The target is an unannotated Verrucomicrobiota protein, possibly a single domain of it.

Target sequence (residues unprefixed): MNPLSRLFKRKPKETWYPNPFEEGERYRVTKTILGDFDKIIEGTELTYQSTGHSSYDGYIGFFFNDSEGNQRRWDIDESWDPIERFEGLFTKLTP

Starting antibody Fv (heavy chain H:, light chain L:, each numbered sequentially): VH: EVQLVESGAEVVKPGASVKMSCKASGYIFILRPMHWIKQTPGQGLEWIGAIKPLYDITSYTQKFKVKATLTSDKSSSTAYMQLSSLTSEDSAVYFCARRSSFRGGSLAYWGQGTSVTVSS VL: DIVMTQSPASLTVSLGQRATISCRASKSVSKYGVNRLHWYQQRPGQPPKLLIYLASNLASGVPARFNGSGSGTDFTLNIHPVEEEDAATYYCQHSLGRKYTFGSGTKLEIK

A model of the two together, with the target as the first chain:
Amino acid sequence: MNPLSRLFKRKPKETWYPNPFEEGERYRVTKTILGDFDKIIEGTELTYQSTGHSSYDGYIGFFFNDSEGNQRRWDIDESWDPIERFEGLFTKLTP
Amino acid sequence: EVQLVESGAEVVKPGASVKMSCKASGYIFILRPMHWIKQTPGQGLEWIGAIKPLYDITSYTQKFKVKATLTSDKSSSTAYMQLSSLTSEDSAVYFCARRSSFRGGSLAYWGQGTSVTVSS
Amino acid sequence: DIVMTQSPASLTVSLGQRATISCRASKSVSKYGVNRLHWYQQRPGQPPKLLIYLASNLASGVPARFNGSGSGTDFTLNIHPVEEEDAATYYCQHSLGRKYTFGSGTKLEIK
């Protein structure tokens, strides 16, 4: 059996979201993001800080700093917002 | 303030279709799933399904998967439910309800209900 | 689909006494230690009203005589002391995932 096949046969935990972000890396938003806690305008440049999971509320929060040092936030609903629907929403910036 | 205003009562013939509406205000419409619940006399509440307008993601109870179609109009902040191939068993009050913010899927906001009567 | 079973289907309780309503799920509605189970009160001619969310939290404006408890598959709503305005039908509901289910309902009458 291919070792990778074993990994894909394992039942994933229901709240495991692949983290698309790398700590300390920079990203540009490709479309304006509207959320409960923040509105992030297209073209905004962000430095990824951390991910938080609220099992009480059923949300996954992604936290950033913008170029002015303000904390920015993007949240997804763990049940209703599959992460693959946001492919291309962020473009990783290179130094 | 969150408000859900449903369309008026319907009297329809068996075999027809009906489309009812739920106009939402007081929140960002596309960010919250809108739920639909059936209540018949002598029966309890039956969850039909829900739609999250952001990407039109829907979910239905198996019983209603063919019977009901959930859609939304983002420009008017209005959710719709169409019921097809109506029978007398579809005579009920239909509620729209919005999920609570940060309350784990509880339904804190309800419309007044749309009465549907299927009569021959 | 998760089946929600309520008992009793109806009960009559004397004013000032305790009403106890049970809700049982066909499989656990707990996720990461959080019980995705809610209680509603419905008076005749009105939409349902959220009473308790996440098993044990009182919704805004709900008096402390309502108490929710339980975990996993077994949940209880207690009303003590029962007052005349509590005459209604009570429903449990789970919100695990994207498919919700209501319990069958319990009609409370006050004598």

All structures and effects came from comparing predicted complexes, and nothing was measured.

## Round 1

H:R32K with H:R103Q was computed to be neutral. In CDR-H1, lysine kept arginine's salt bridge to D36, suggesting that either positive side chain served. CDR-H3 position 103 stayed marginal, grazing D57 before and Y56 and D57 afterward. The starting design remained the reference.

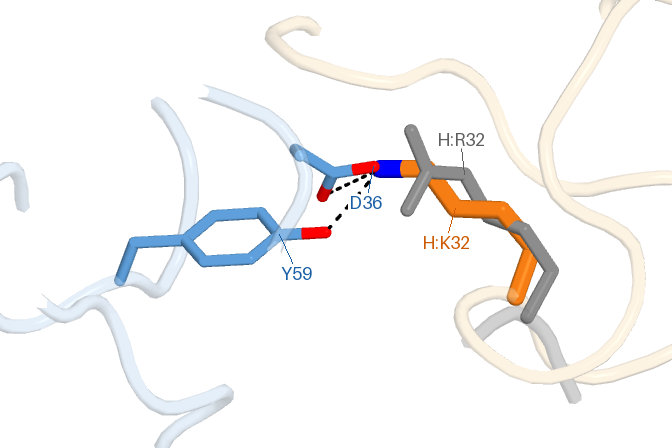
H:R32K near D36 and Y59, with the old side chain gray, the new one orange and target residues blue. The close-ups each come from a single predicted structure, whose polar contacts are dashed; a bond that most other predictions lack is treated as absent in the text.

## Round 2

H:R32S with H:K52V was computed to be strongly unfavorable, and no reliable binding arrangement emerged. H:K52, in CDR-H2, had lain against W80 and paired with D81. Neither replacement was charged, so losing the bridges to both D36 and D81 was a plausible cause.

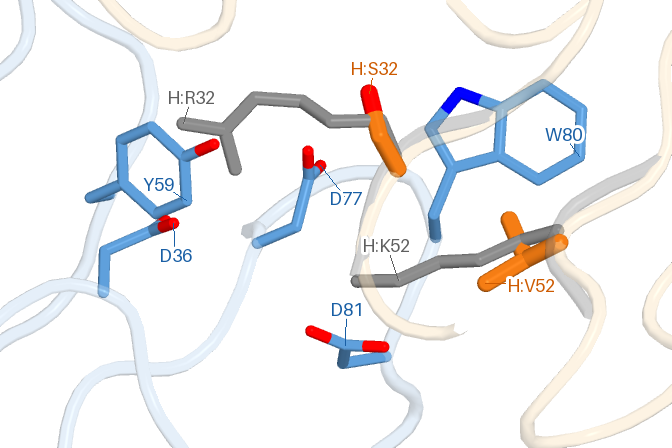
H:K52V and H:R32S overlaid on the earlier pose, near D36, W80 and D81.

## Round 3

Together, H:A50L, H:K52H and L:N57T were computed to be highly unfavorable. The complex could not be placed with confidence. H:A50 had rested against W80, where leucine might have been too bulky, and L:N57 had hydrogen-bonded to Y56. Histidine, short and mostly uncharged, probably could not replace lysine's bridge.

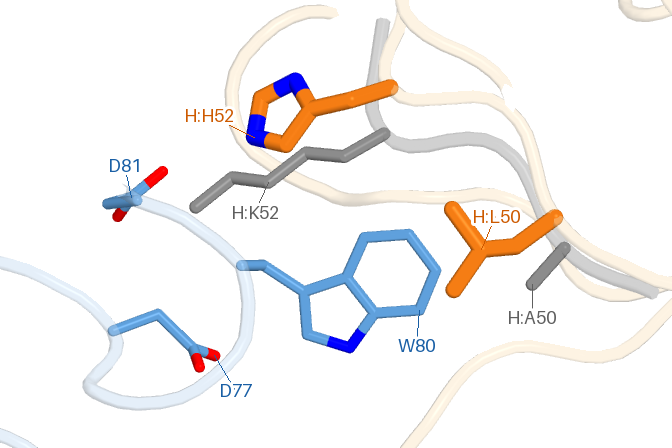
H:K52H and H:A50L overlaid on the earlier pose, near D77, W80 and D81.

## Round 4

Pairing H:K52H with L:Y32H was computed to be unfavorable, again leaving the docking uncertain. L:Y32, in CDR-L1, had leaned on the target's H53 and S55. Its replacement may have contributed, but changing H:K52 was the common thread among the setbacks so far.

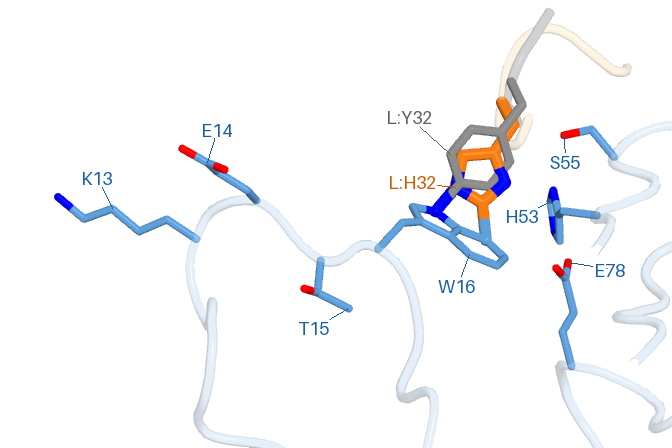
L:Y32H near target residues W16, H53, S55 and E78.

## Round 5

H:K52Q plus L:R98V was computed to be very unfavorable, with no dependable pose. L:R98, in CDR-L3, had lain along S79 and W80 and hydrogen-bonded to the S79 backbone. Valine lacked that reach and glutamine lacked lysine's charge, so both neighbors of W80 may have suffered.

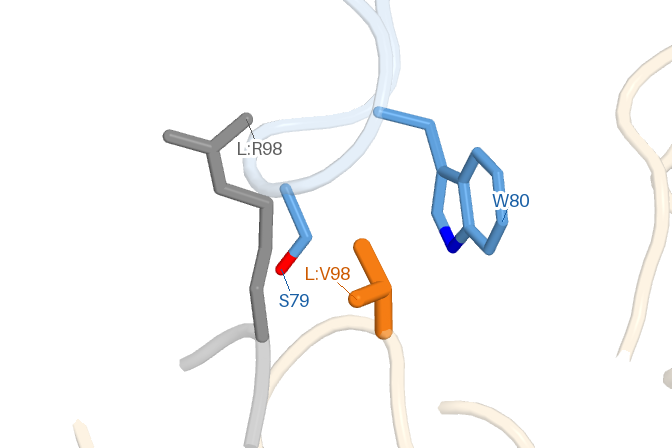
L:R98V beside S79 and W80.

## Round 6

The combination of H:K52Y, H:S59L and H:F102L was computed to be strongly unfavorable. H:S59 had only brushed W80, whereas H:F102 had nestled against F37, D57 and Y59. Without a trustworthy complex, the smaller side chain at 102 could not be judged apart from the other swaps.

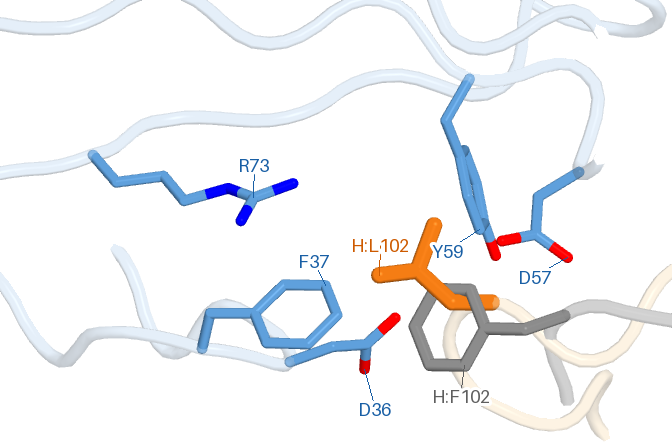
H:F102L near F37, D57 and Y59.

## Round 7

L:Y32Q alone was computed to make no appreciable difference. Tyrosine's packing on the target's H53 and S55 gave way to glancing contacts with W16, H53 and E78. The ring was apparently dispensable, which pointed further toward H:K52H as the problem in round 4.

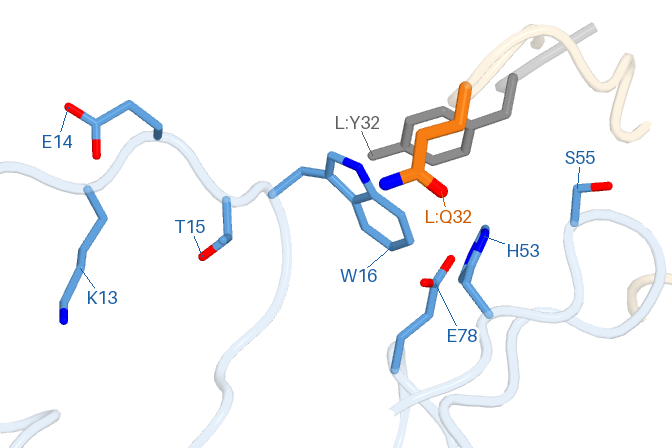
L:Y32Q near target residues W16, H53 and E78.

## Round 8

On its own, H:K52Y was computed to be unfavorable, and the pose became uncertain. Lysine could lay its hydrocarbon stem on W80 while offering a positive tip to D81. Like valine, histidine and glutamine, tyrosine presumably could not do both jobs. Nothing from these eight rounds was kept.

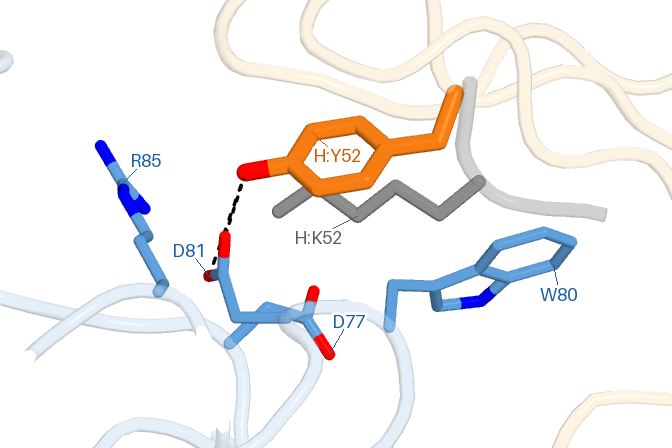
H:K52Y near W80 and D81.

## Round 9

H:Y55W was computed to be favorable and became the reference. This CDR-H2 residue still packed against the helical R85 and F86, and tryptophan added a hydrogen bond to D81. That bond and the broader ring may have outweighed the loss of L:R98 packing on S79.

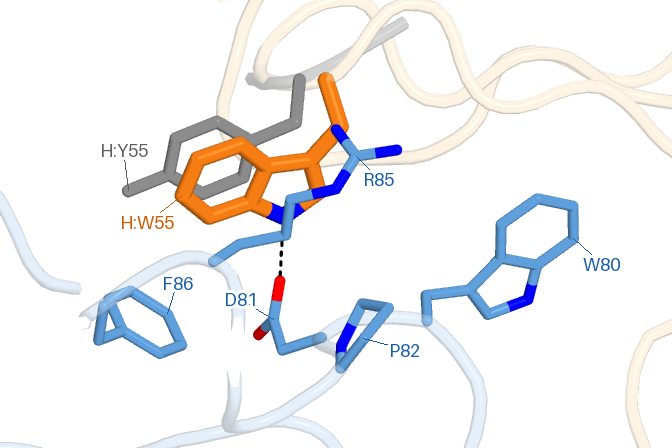
H:Y55W near D81, R85 and F86.

## Round 10

For L:V34I with L:Y53L, the computed effect was neutral, and neither was kept. Isoleucine covered S55 and Y56 as valine had. Framework residue L:Y53 had only skimmed Y56, so leucine's lack of a persistent contact probably sacrificed little.

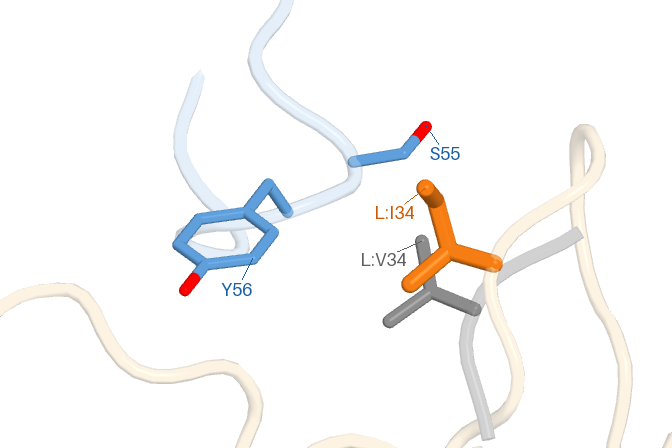
L:V34I beside S55 and Y56.

## Round 11

The reversal H:W55Y, together with L:N57I, was computed to be unfavorable. Tyrosine retained F86 but lost the R85 packing and the D81 hydrogen bond. In CDR-L2, isoleucine packed on Y56 in place of asparagine's hydrogen bond. Undoing round 9 could have explained the decline, leaving isoleucine's effect unresolved.

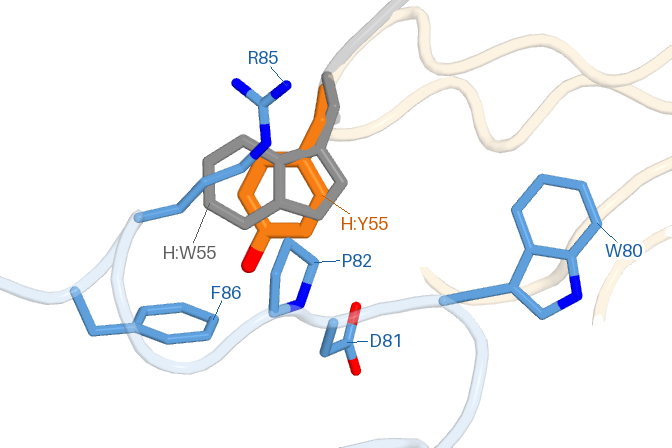
H:W55Y near D81, R85 and F86.

## Round 12

H:S101Q and H:G104Y were jointly computed to be favorable, giving a new reference. Both CDR-H3 positions had made little or no contact. Glutamine now packed on D36 and made a backbone hydrogen bond with Y59. Tyrosine lay against D57, G58 and E78, hydrogen-bonded to D77 and S79, and paired backbones with Y56.

Filling unused space with side chains able to both pack and hydrogen-bond likely suited this polar surface, though neither swap was tested alone. The gain came despite losing the L:N57 bond to Y56.

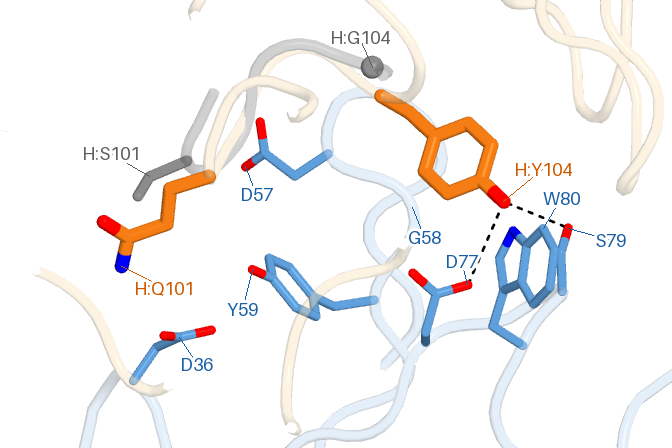
H:G104Y and H:S101Q among D36, D57, G58, Y59, D77 and S79.

## Round 13

The trio H:W55F, H:G105Q and L:R98K was computed to be favorable and was carried forward. Phenylalanine kept R85 and F86 without bonding to D81, and neighboring H:L54 gained packing on F86. Glutamine lightly touched S55, D57, G58 and E78, where glycine had no regular partner. Lysine packed on S79 and W80 without arginine's hydrogen bond. With bonds lost and H:F102 also leaving F37 and D57, the contacts did not readily explain the gain.

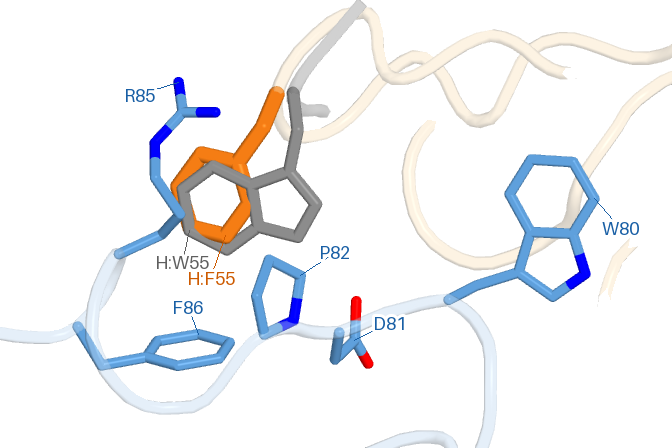
H:W55F near D81, R85 and F86.

## Round 14

L:R36K with L:G97K was computed to be unfavorable. In CDR-L1, lysine preserved arginine's links to the S55 backbone and E78, even adding a bond to S55. However, L:Y32 lost its W16 packing and its backbone bond with S55. In CDR-L3, glycine had grazed S79 and W80, while lysine found no steady partner. The reference stood.

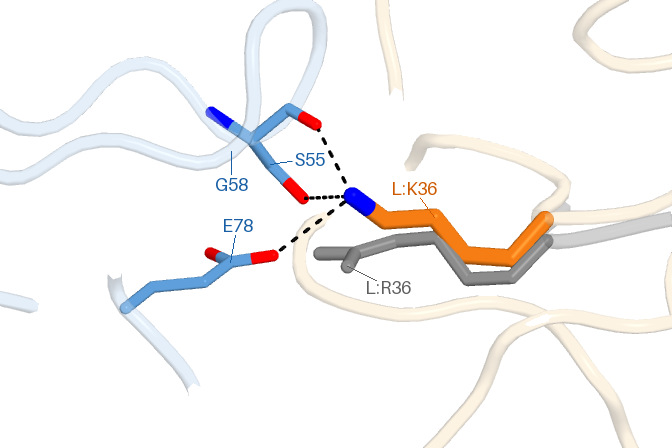
L:R36K near S55, G58 and E78.

## Round 15

Combining H:F55W, L:A55V and L:G97K was computed to be markedly unfavorable. Tryptophan regained the D81 bond and added a backbone bond with R85, but H:L54 came off F86. Neither light-chain position 55 nor the new lysine held a lasting target contact, so any harm from them was probably indirect.

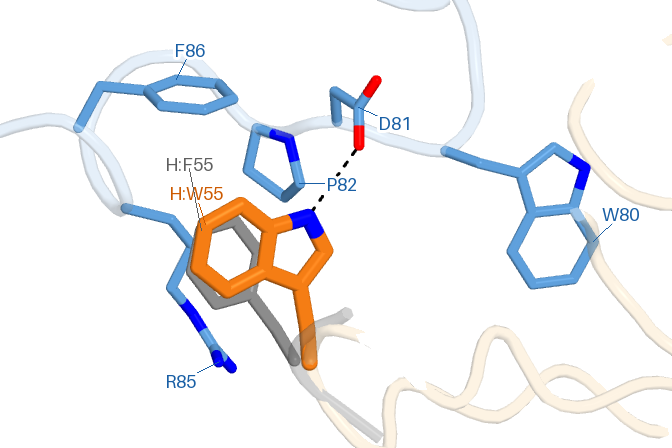
H:F55W beside D81, R85 and F86.

## Round 16

H:F55W, L:R36K and L:G97K together were computed to be strongly unfavorable. Tryptophan made the same bonds, and H:L54 again lost F86. L:K36 kept the S55 backbone bond but not the E78 bridge, L:K97 remained unengaged, and H:R103 approached the like-charged R73. The drop exceeded round 14's, suggesting that tryptophan was a liability in this background.

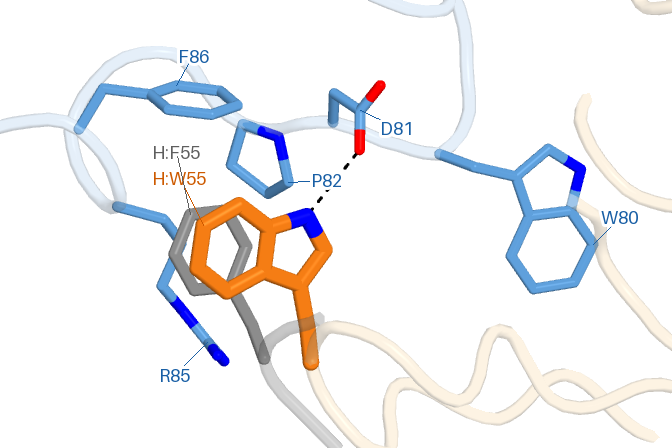
H:F55W with W80, D81, R85 and F86.

## Round 17

H:F55W with L:R36K was computed to be unfavorable. Tryptophan bonded to D81 and R85, and lysine held S55 and E78, yet the H:L54 packing on F86 and the L:Y32 bond with S55 disappeared. The decline was milder than in round 16, implicating L:G97K there. Extra hydrogen bonds had not guaranteed a better prediction.

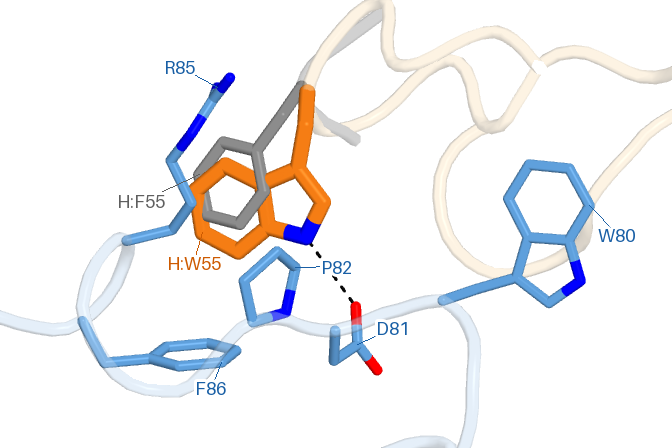
H:F55W near D81, P82, R85 and F86.

## What the predictions favored

The best design came from round 13 and carried H:Y55F, H:S101Q, H:G104Y, H:G105Q and L:R98K. It was computed to be far more favorable than the start, with a moderately confident interface.

Final sequence: VH: EVQLVESGAEVVKPGASVKMSCKASGYIFILRPMHWIKQTPGQGLEWIGAIKPLFDITSYTQKFKVKATLTSDKSSSTAYMQLSSLTSEDSAVYFCARRSQFRYQSLAYWGQGTSVTVSS VL: DIVMTQSPASLTVSLGQRATISCRASKSVSKYGVNRLHWYQQRPGQPPKLLIYLASNLASGVPARFNGSGSGTDFTLNIHPVEEEDAATYYCQHSLGKKYTFGSGTKLEIK

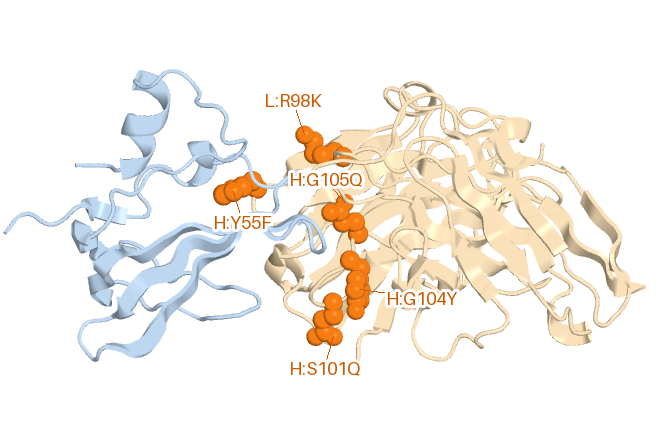
The final complex, with the target pale blue, the binder pale orange and side chains differing from the start as orange spheres.

The predictions favored positive side chains facing the target's acidic residues: H:K52 at D81, arginine or lysine at H:32 for D36, H:R99 at D77 and L:R36 at E78. They favored a close enclosure of W80 by H:P33, H:A50, H:K52, H:I57, H:S59 and L:K98. Y56 was met by the hydrophobic L:V34, L:Y53 and L:L54.

R85 and F86 suited an aromatic at H:55, with tryptophan preferred to tyrosine early and phenylalanine apparently preferred once H:L54 reached F86. Larger polar residues at H:101 and H:104 helped as a pair, although their contacts were not among the final model's main ones.

The predictions argued most consistently against replacing H:K52 with an uncharged residue. They also disfavored lysine at L:97 and, less clearly, at L:36, though both were only tried in combinations.